The target is CciR, from Burkholderiaceae, and its sequence here may be just one domain: MAYLISAQFHFELHRLALVPSRRAAHLLTPRQLECLTWVARGKTSAEIGEILGCSRYTVDYHIEEAMEALNIRSRTAAAVHATVQGIIKP

The starting binder is a nanobody of 125 residues: QVQLQESGGGLVQAGGSLRLSCAASGGTVSRYHMGWFRQAPGKEREFVAASLSFTGATYYADSVRGRFTISRDNAKNTVYLEMNSLKPEDTAVYYCAAKRPGGGDMNEFFDADFWGQGTQVTVSS

Backbone model:
Amino acid sequence: MAYLISAQFHFELHRLALVPSRRAAHLLTPRQLECLTWVARGKTSAEIGEILGCSRYTVDYHIEEAMEALNIRSRTAAAVHATVQGIIKP
Amino acid sequence: QVQLQESGGGLVQAGGSLRLSCAASGGTVSRYHMGWFRQAPGKEREFVAASLSFTGATYYADSVRGRFTISRDNAKNTVYLEMNSLKPEDTAVYYCAAKRPGGGDMNEFFDADFWGQGTQVTVSS
């Protein structure tokens, strides 16, 4: 009985994302994580490009790929989701 | 696998307009990032415009922004480049390109997986 309650509690914590899921970070490349982190910090693609030493088009490509991997069609929503899920730490 | 064929090039006077078409076969354009590149004689191939597969977002080189428009017609499996306010500096061979999503992390708009044969655009002054 006690272990069944404990297993249910652990399942609920994981379902609610109270235990950070580092496994979801494997869906994104390091560059995708980096770009999405800067989006979460409120930077434009041009600003991110200047920070990272690449064109704004390269930044937008990585954000698009991250959005596709997360299946989220808004870059702001993707950054919020990644933050809430612990995929990035802005 | 996907084959790309450009058309619509030609000779046009400065200030004029052209619409380039890129018909695809052996694959569906909606599944690829699609782009246009150009190469003038003696110069490196340069990025012109792109349409990303997932969101459909469009991007343009600074030199053409506001004058060129990339678009897709999925029913015709075709990508277009509408070119307005053409300048002699736009004279080049224009190439259609397709890139698989998630296919690596090189400077990806410049490392497309499939290329068309090109169509000549000549803008006279």

The site is a largely helical stretch of CciR from Cys54 to Arg75. It offers aromatic rings at Tyr57 and Tyr61, acidic side chains at Asp60, Glu64, Glu65 and Glu68, and Met67 near a loop formed by Asn71, Ile72 and Arg73. Residues are numbered sequentially along each chain, with no antibody numbering scheme. All structures and binding effects described here are computed, and none is measured.

What does asparagine in place of Pro101, in the binder's CDR3, do? The starting design has no reliable placement on CciR, so the proline has no known partners. The mutation is predicted to be neutral. The candidate is no easier to place, and the starting design stays.

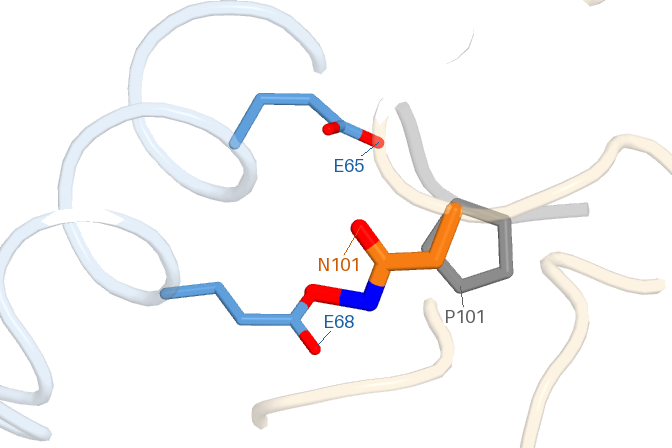
Asparagine (orange) in place of Pro101 (gray), with the target's Glu65 and Glu68 in blue. These views use one predicted model apiece and draw its polar contacts as dashes; the description keeps to bonds found in a majority of the models.

What about leucine in place of Tyr59, in CDR2? The tyrosine likewise has no contacts that can be assigned. By the model, this candidate is far more likely to bind, and it becomes the best design so far. The nanobody now takes a defined position, with Leu59 against the target's Tyr57 and Asp60. A smaller nonpolar side chain may fit where the tyrosine ring does not.

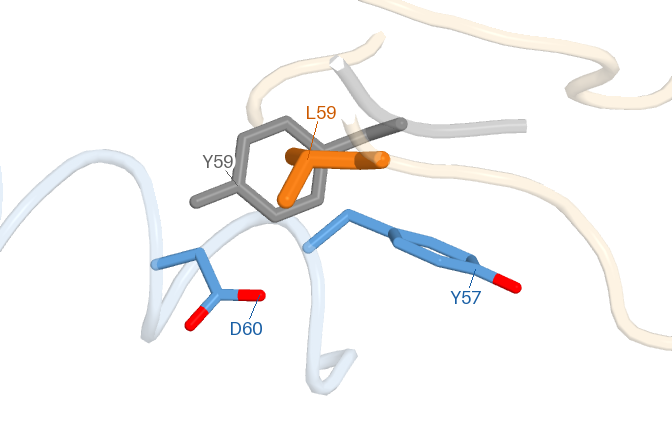
Leucine in place of Tyr59, with the target's Tyr57 and Asp60.

How does leucine in place of Phe54, also in CDR2, fare? The phenylalanine rests against the target's Glu64, Met67, Glu68, Asn71 and Arg73, with backbone hydrogen bonds to Glu64 and Arg73. The change is predicted to be strongly deleterious, and Phe54 stays. The binder loses its defined position, perhaps because leucine covers too little of this patch.

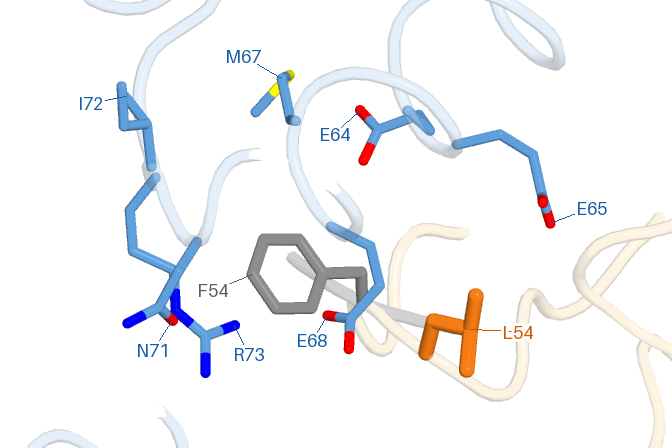
Leucine in place of Phe54, with target residues including Glu64, Met67, Glu68 and Arg73.

And histidine in place of Phe54? This changes the ring that lies on the target between Glu64 and Arg73. The model makes binding far less likely, and the mutation is dropped. No trustworthy complex emerges, which suggests that a smaller, more polar ring cannot do the same job.

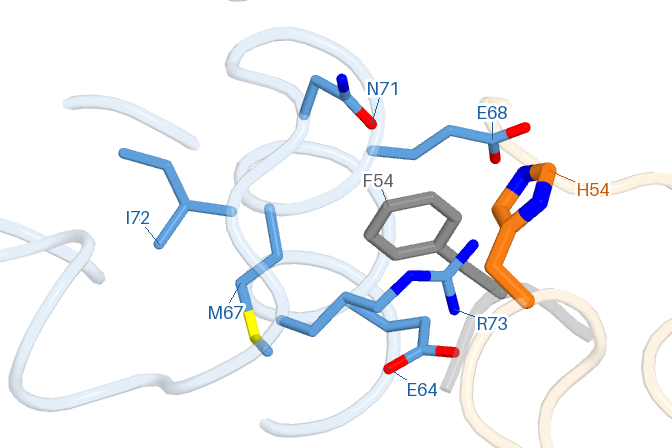
Histidine in place of Phe54, laid onto the earlier design's pose, with target residues including Met67, Asn71 and Arg73.

What happens with isoleucine in place of Phe54? The same contacts around the target's Met67 are involved. This mutation is predicted to be severely deleterious and is not kept. The binder again cannot be placed, so hydrophobic character alone seems insufficient.

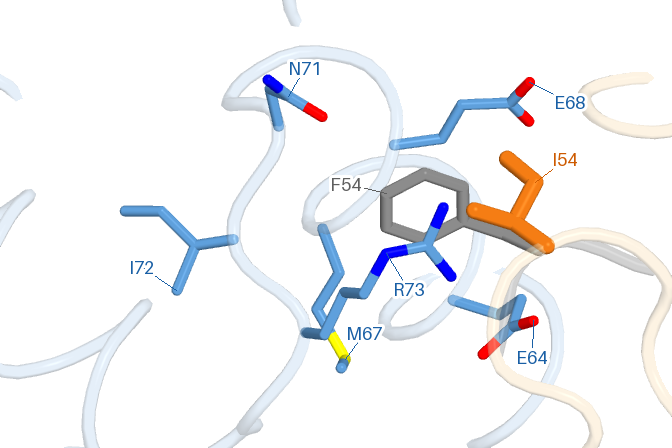
Isoleucine in place of Phe54, laid onto the earlier design's pose, with target residues including Glu64, Met67 and Ile72.

Does leucine in place of Gly104 make a difference? This CDR3 glycine only grazes the target's Thr29. The predicted effect is neutral, so the glycine remains. Leu104 finds no lasting partner, and its added bulk probably lies outside the interface.

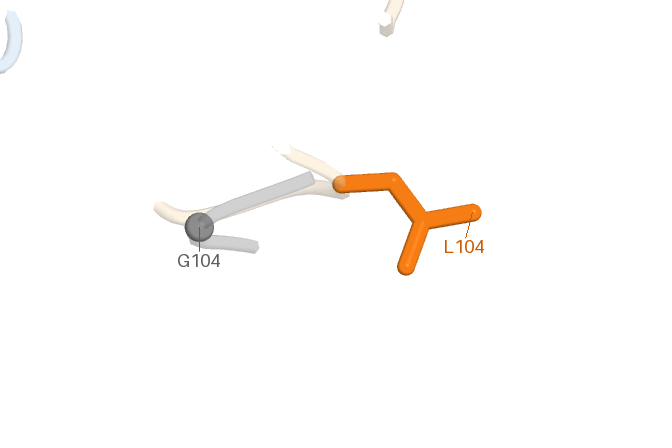
Leucine in place of Gly104, with the old binder laid onto the new pose and no target residue near enough to draw.

What comes of lysine in place of Ala57, in CDR2? The alanine has no consistent contact with CciR. The mutation is predicted to be beneficial and is carried forward with Leu59. Lys57 reaches the target's Asp60 and lies against it, and a long, positive side chain plausibly suits this acidic surface.

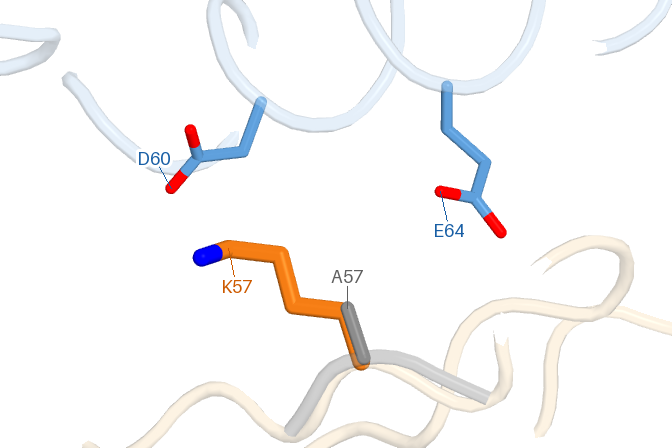
Lysine in place of Ala57, with the target's Asp60 and Glu64.

How about arginine in place of Phe54? The ring's target neighbours include the acidic Glu64 and Glu68, as well as Met67 and Arg73. This candidate is much less likely to bind, by the model, and is set aside. It has no dependable pose. Despite the nearby acids, a flexible, charged chain seems a poor substitute for the ring, and Arg73 may repel it.

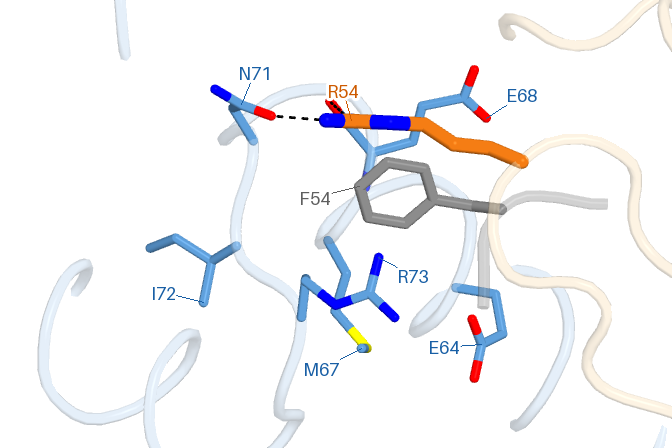
Arginine in place of Phe54, with target residues including Glu64, Glu68 and Arg73.

What does phenylalanine in place of Leu52 change? This CDR2 leucine leans on the target's Glu64. The swap is predicted to be neutral, and Leu52 is retained. The new ring touches the target's Asp60, Tyr61 and Glu64, but the binder's Phe54 stops packing against Glu64, and its Thr55 against Arg73. The gains and losses may cancel.

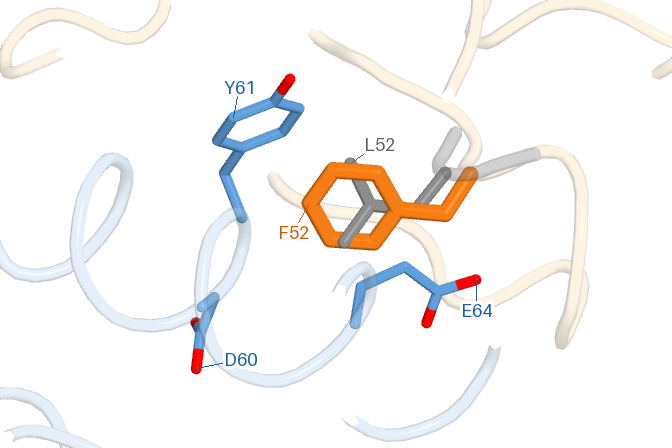
Phenylalanine in place of Leu52, with the target's Asp60, Tyr61 and Glu64.

What is the effect of arginine in place of Pro101? In the best design so far, the proline just brushes the target's Glu65 and Glu68. By the model, binding becomes more likely, and the mutation is kept. Arg101 lies along Glu68 and forms a salt bridge with it. Reach and positive charge probably explain the gain. Asparagine offers neither, though it was tried in a design with no defined pose.

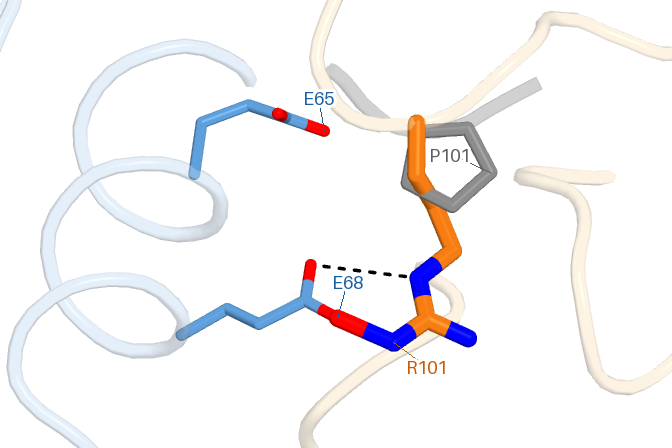
Arginine in place of Pro101, with the target's Glu65 and Glu68.

How does the design respond to asparagine in place of Phe109? This CDR3 residue sits against the target's Tyr57, Thr58 and Tyr61 and makes a backbone hydrogen bond to Thr58. The mutation is predicted to be deleterious and is discarded. Asn109 only skims the target's Cys54 and Thr58, and the binder's Glu108 loses its hydrogen bond to Thr58. A small polar group presumably cannot replace a ring's packing with the tyrosines.

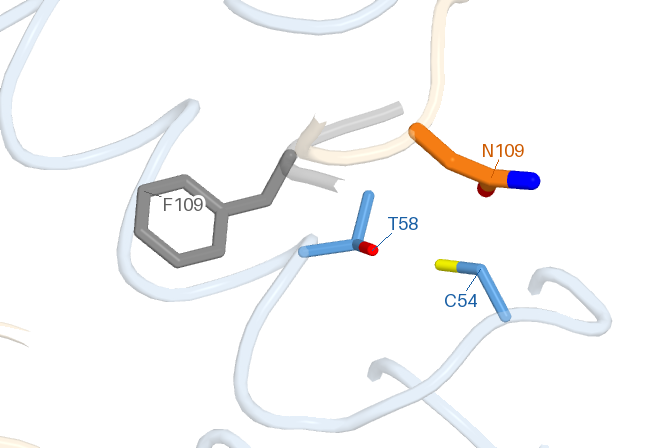
Asparagine in place of Phe109, with the old binder laid onto the new pose and the target's Cys54 and Thr58 drawn.

What about lysine in place of His33, in CDR1? The histidine contacts the target's Tyr61 and hydrogen-bonds to Glu65. The model finds this candidate far less likely to bind, so His33 stays. No clear binding position remains. Lysine could in principle pair with a glutamate, but the compact ring may be needed to serve both partners at once.

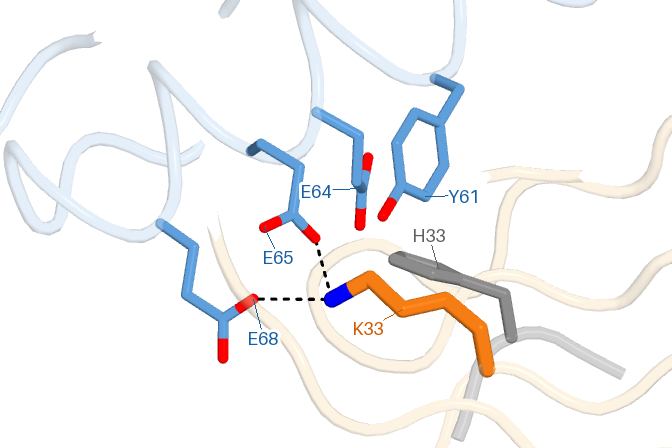
Lysine in place of His33, with the target's Tyr61, Glu64, Glu65 and Glu68.

What follows from leucine in place of Glu108, in CDR3? The glutamate accepts a hydrogen bond from the target's Thr58. The predicted effect is deleterious, and the mutation is left behind. Leu108 meets the target's Tyr61, as does a new backbone hydrogen bond from the binder's Gly104. However, the binder's Phe109 loses its hydrogen bond to Thr58 and its packing with Thr58 and Tyr61, so the glutamate may help hold this loop in position.

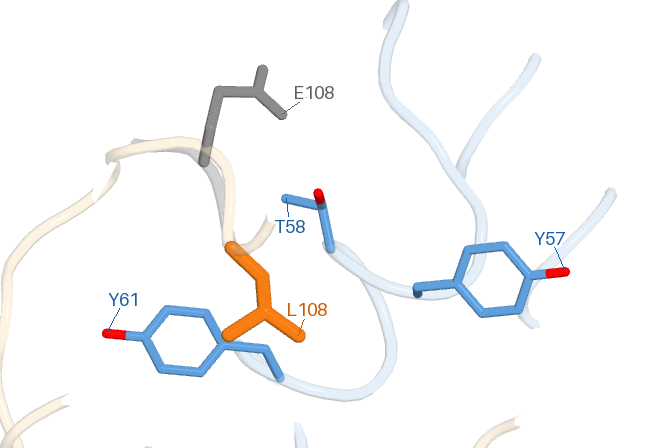
Leucine in place of Glu108, with the old binder laid onto the new pose and the target's Tyr57, Thr58 and Tyr61 drawn.

How does leucine in place of Phe54 fare now that the binder carries Lys57 and Arg101? The ring has its earlier contacts and also touches the target's Ile72. The mutation is again predicted to be strongly deleterious and is rejected. This time there is a pose, but Leu54 packs only against Glu68. The binder's Thr55, Gly103 and Phe109 lose contacts with Arg73, Tyr61 and Tyr57 respectively, while its Glu108 gains hydrogen bonds to the target's Ser55. Such widespread changes suggest that Phe54 helps seat the whole nanobody.

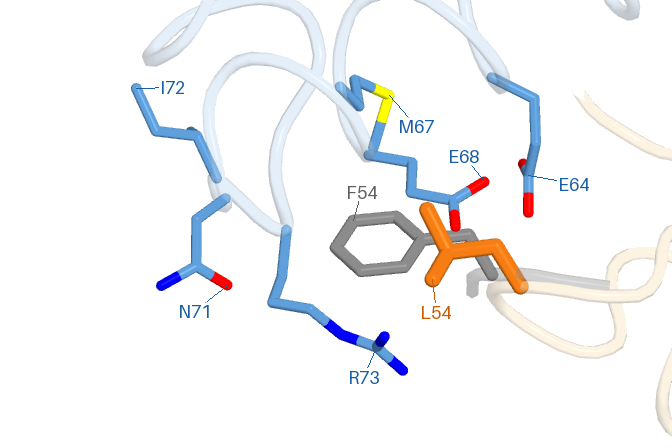
Leucine in place of Phe54, with target residues including Met67, Glu68 and Ile72.

Does leucine in place of Met106 matter? This CDR3 methionine has no regular partner on CciR. The candidate is about as likely to bind as before, by the model, and is not adopted. Leu106 makes only glancing contact with the target's Arg31, probably too little to count.

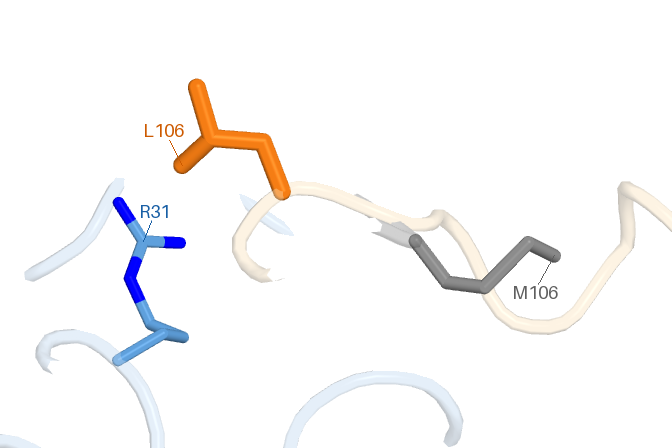
Leucine in place of Met106, with the old binder laid onto the new pose and the target's Arg31 drawn.

What happens with serine in place of Phe54? The phenylalanine spans the target's helix around Met67 and the loop from Asn71 to Arg73. Serine is predicted to be highly deleterious, and the ring stays. The candidate has no settled position, likely because so small a polar side chain gives up most of that packing.

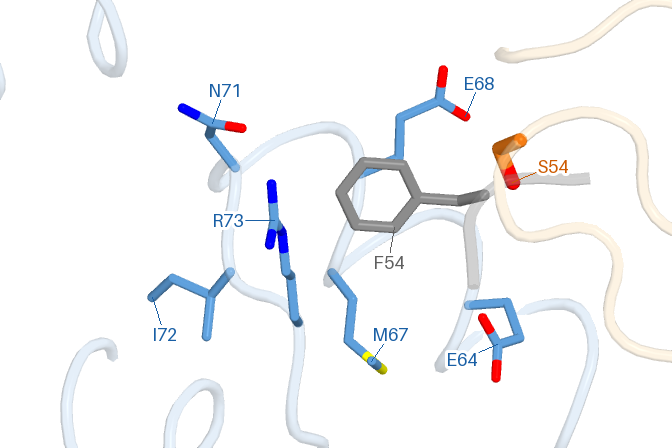
Serine in place of Phe54, with target residues including Met67, Asn71 and Arg73.

What does asparagine in place of Leu52 do? The leucine now rests against the target's Asp60 and Glu64. Binding is far less likely, by the model, and the mutation is not taken up. The binder cannot be reliably placed. Since phenylalanine is tolerated here and asparagine is close to leucine in size, the loss of nonpolar surface is the probable cause.

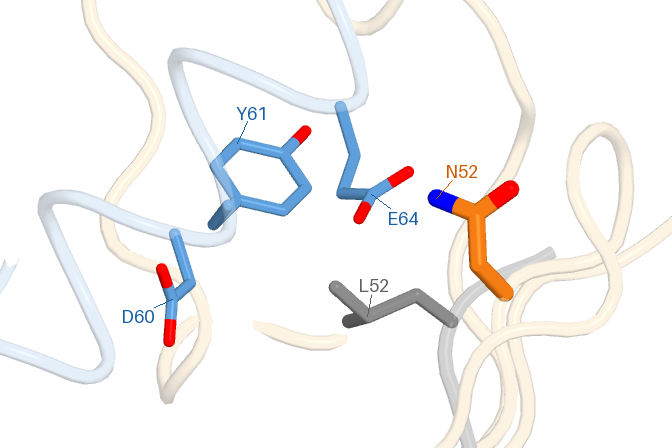
Asparagine in place of Leu52, with the target's Asp60, Tyr61 and Glu64.

And aspartate in place of Leu52? The leucine's target partners are still Asp60 and Glu64. This mutation is predicted to be strongly deleterious, so Leu52 remains. No convincing complex forms. Aspartate also removes nonpolar surface, and its charge probably clashes with the neighbouring acids.

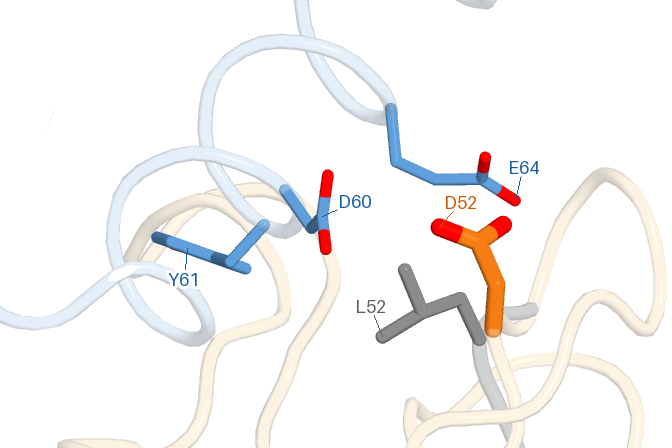
Aspartate in place of Leu52, laid onto the earlier design's pose, with the target's Asp60, Tyr61 and Glu64.

Which design is best overall? It has lysine in place of Ala57, leucine in place of Tyr59 and arginine in place of Pro101. By the model it is far more likely to bind than the starting design, although confidence in its predicted interface is only moderate.

Its sequence is: QVQLQESGGGLVQAGGSLRLSCAASGGTVSRYHMGWFRQAPGKEREFVAASLSFTGKTLYADSVRGRFTISRDNAKNTVYLEMNSLKPEDTAVYYCAAKRRGGGDMNEFFDADFWGQGTQVTVSS

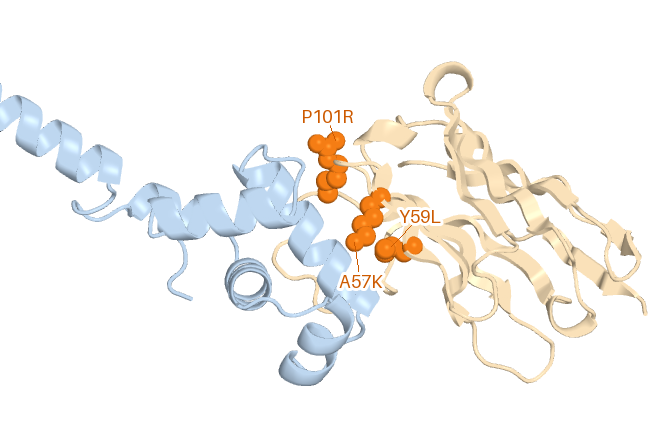
The final complex, with CciR in pale blue, the binder in pale orange and the side chains that differ from the start as orange spheres.

So what does CciR want from a binder? In CDR2, the predictions favor phenylalanine at position 54, covering the target's Met67 and the adjoining loop, and nonpolar side chains at positions 52 and 59. Leucine or phenylalanine serves at 52, while leucine does far better than tyrosine at 59. They also favor long, positive side chains that reach the target's acids. In the final model the binder's Arg101 forms a salt bridge with Glu68, and its Lys57 forms one with Asp60, despite lying near the target's positive Arg75.

Around the target's Tyr57, Thr58 and Tyr61, the predictions favor keeping the rings of the binder's His33 and Phe109 and the hydrogen-bonding Glu108. They argue against replacing Phe54 with aliphatic, polar or charged residues, putting asparagine or aspartate at 52, and adding positive charge at the expense of a ring that already fits. Leucine at binder position 104 or 106 brings no predicted gain.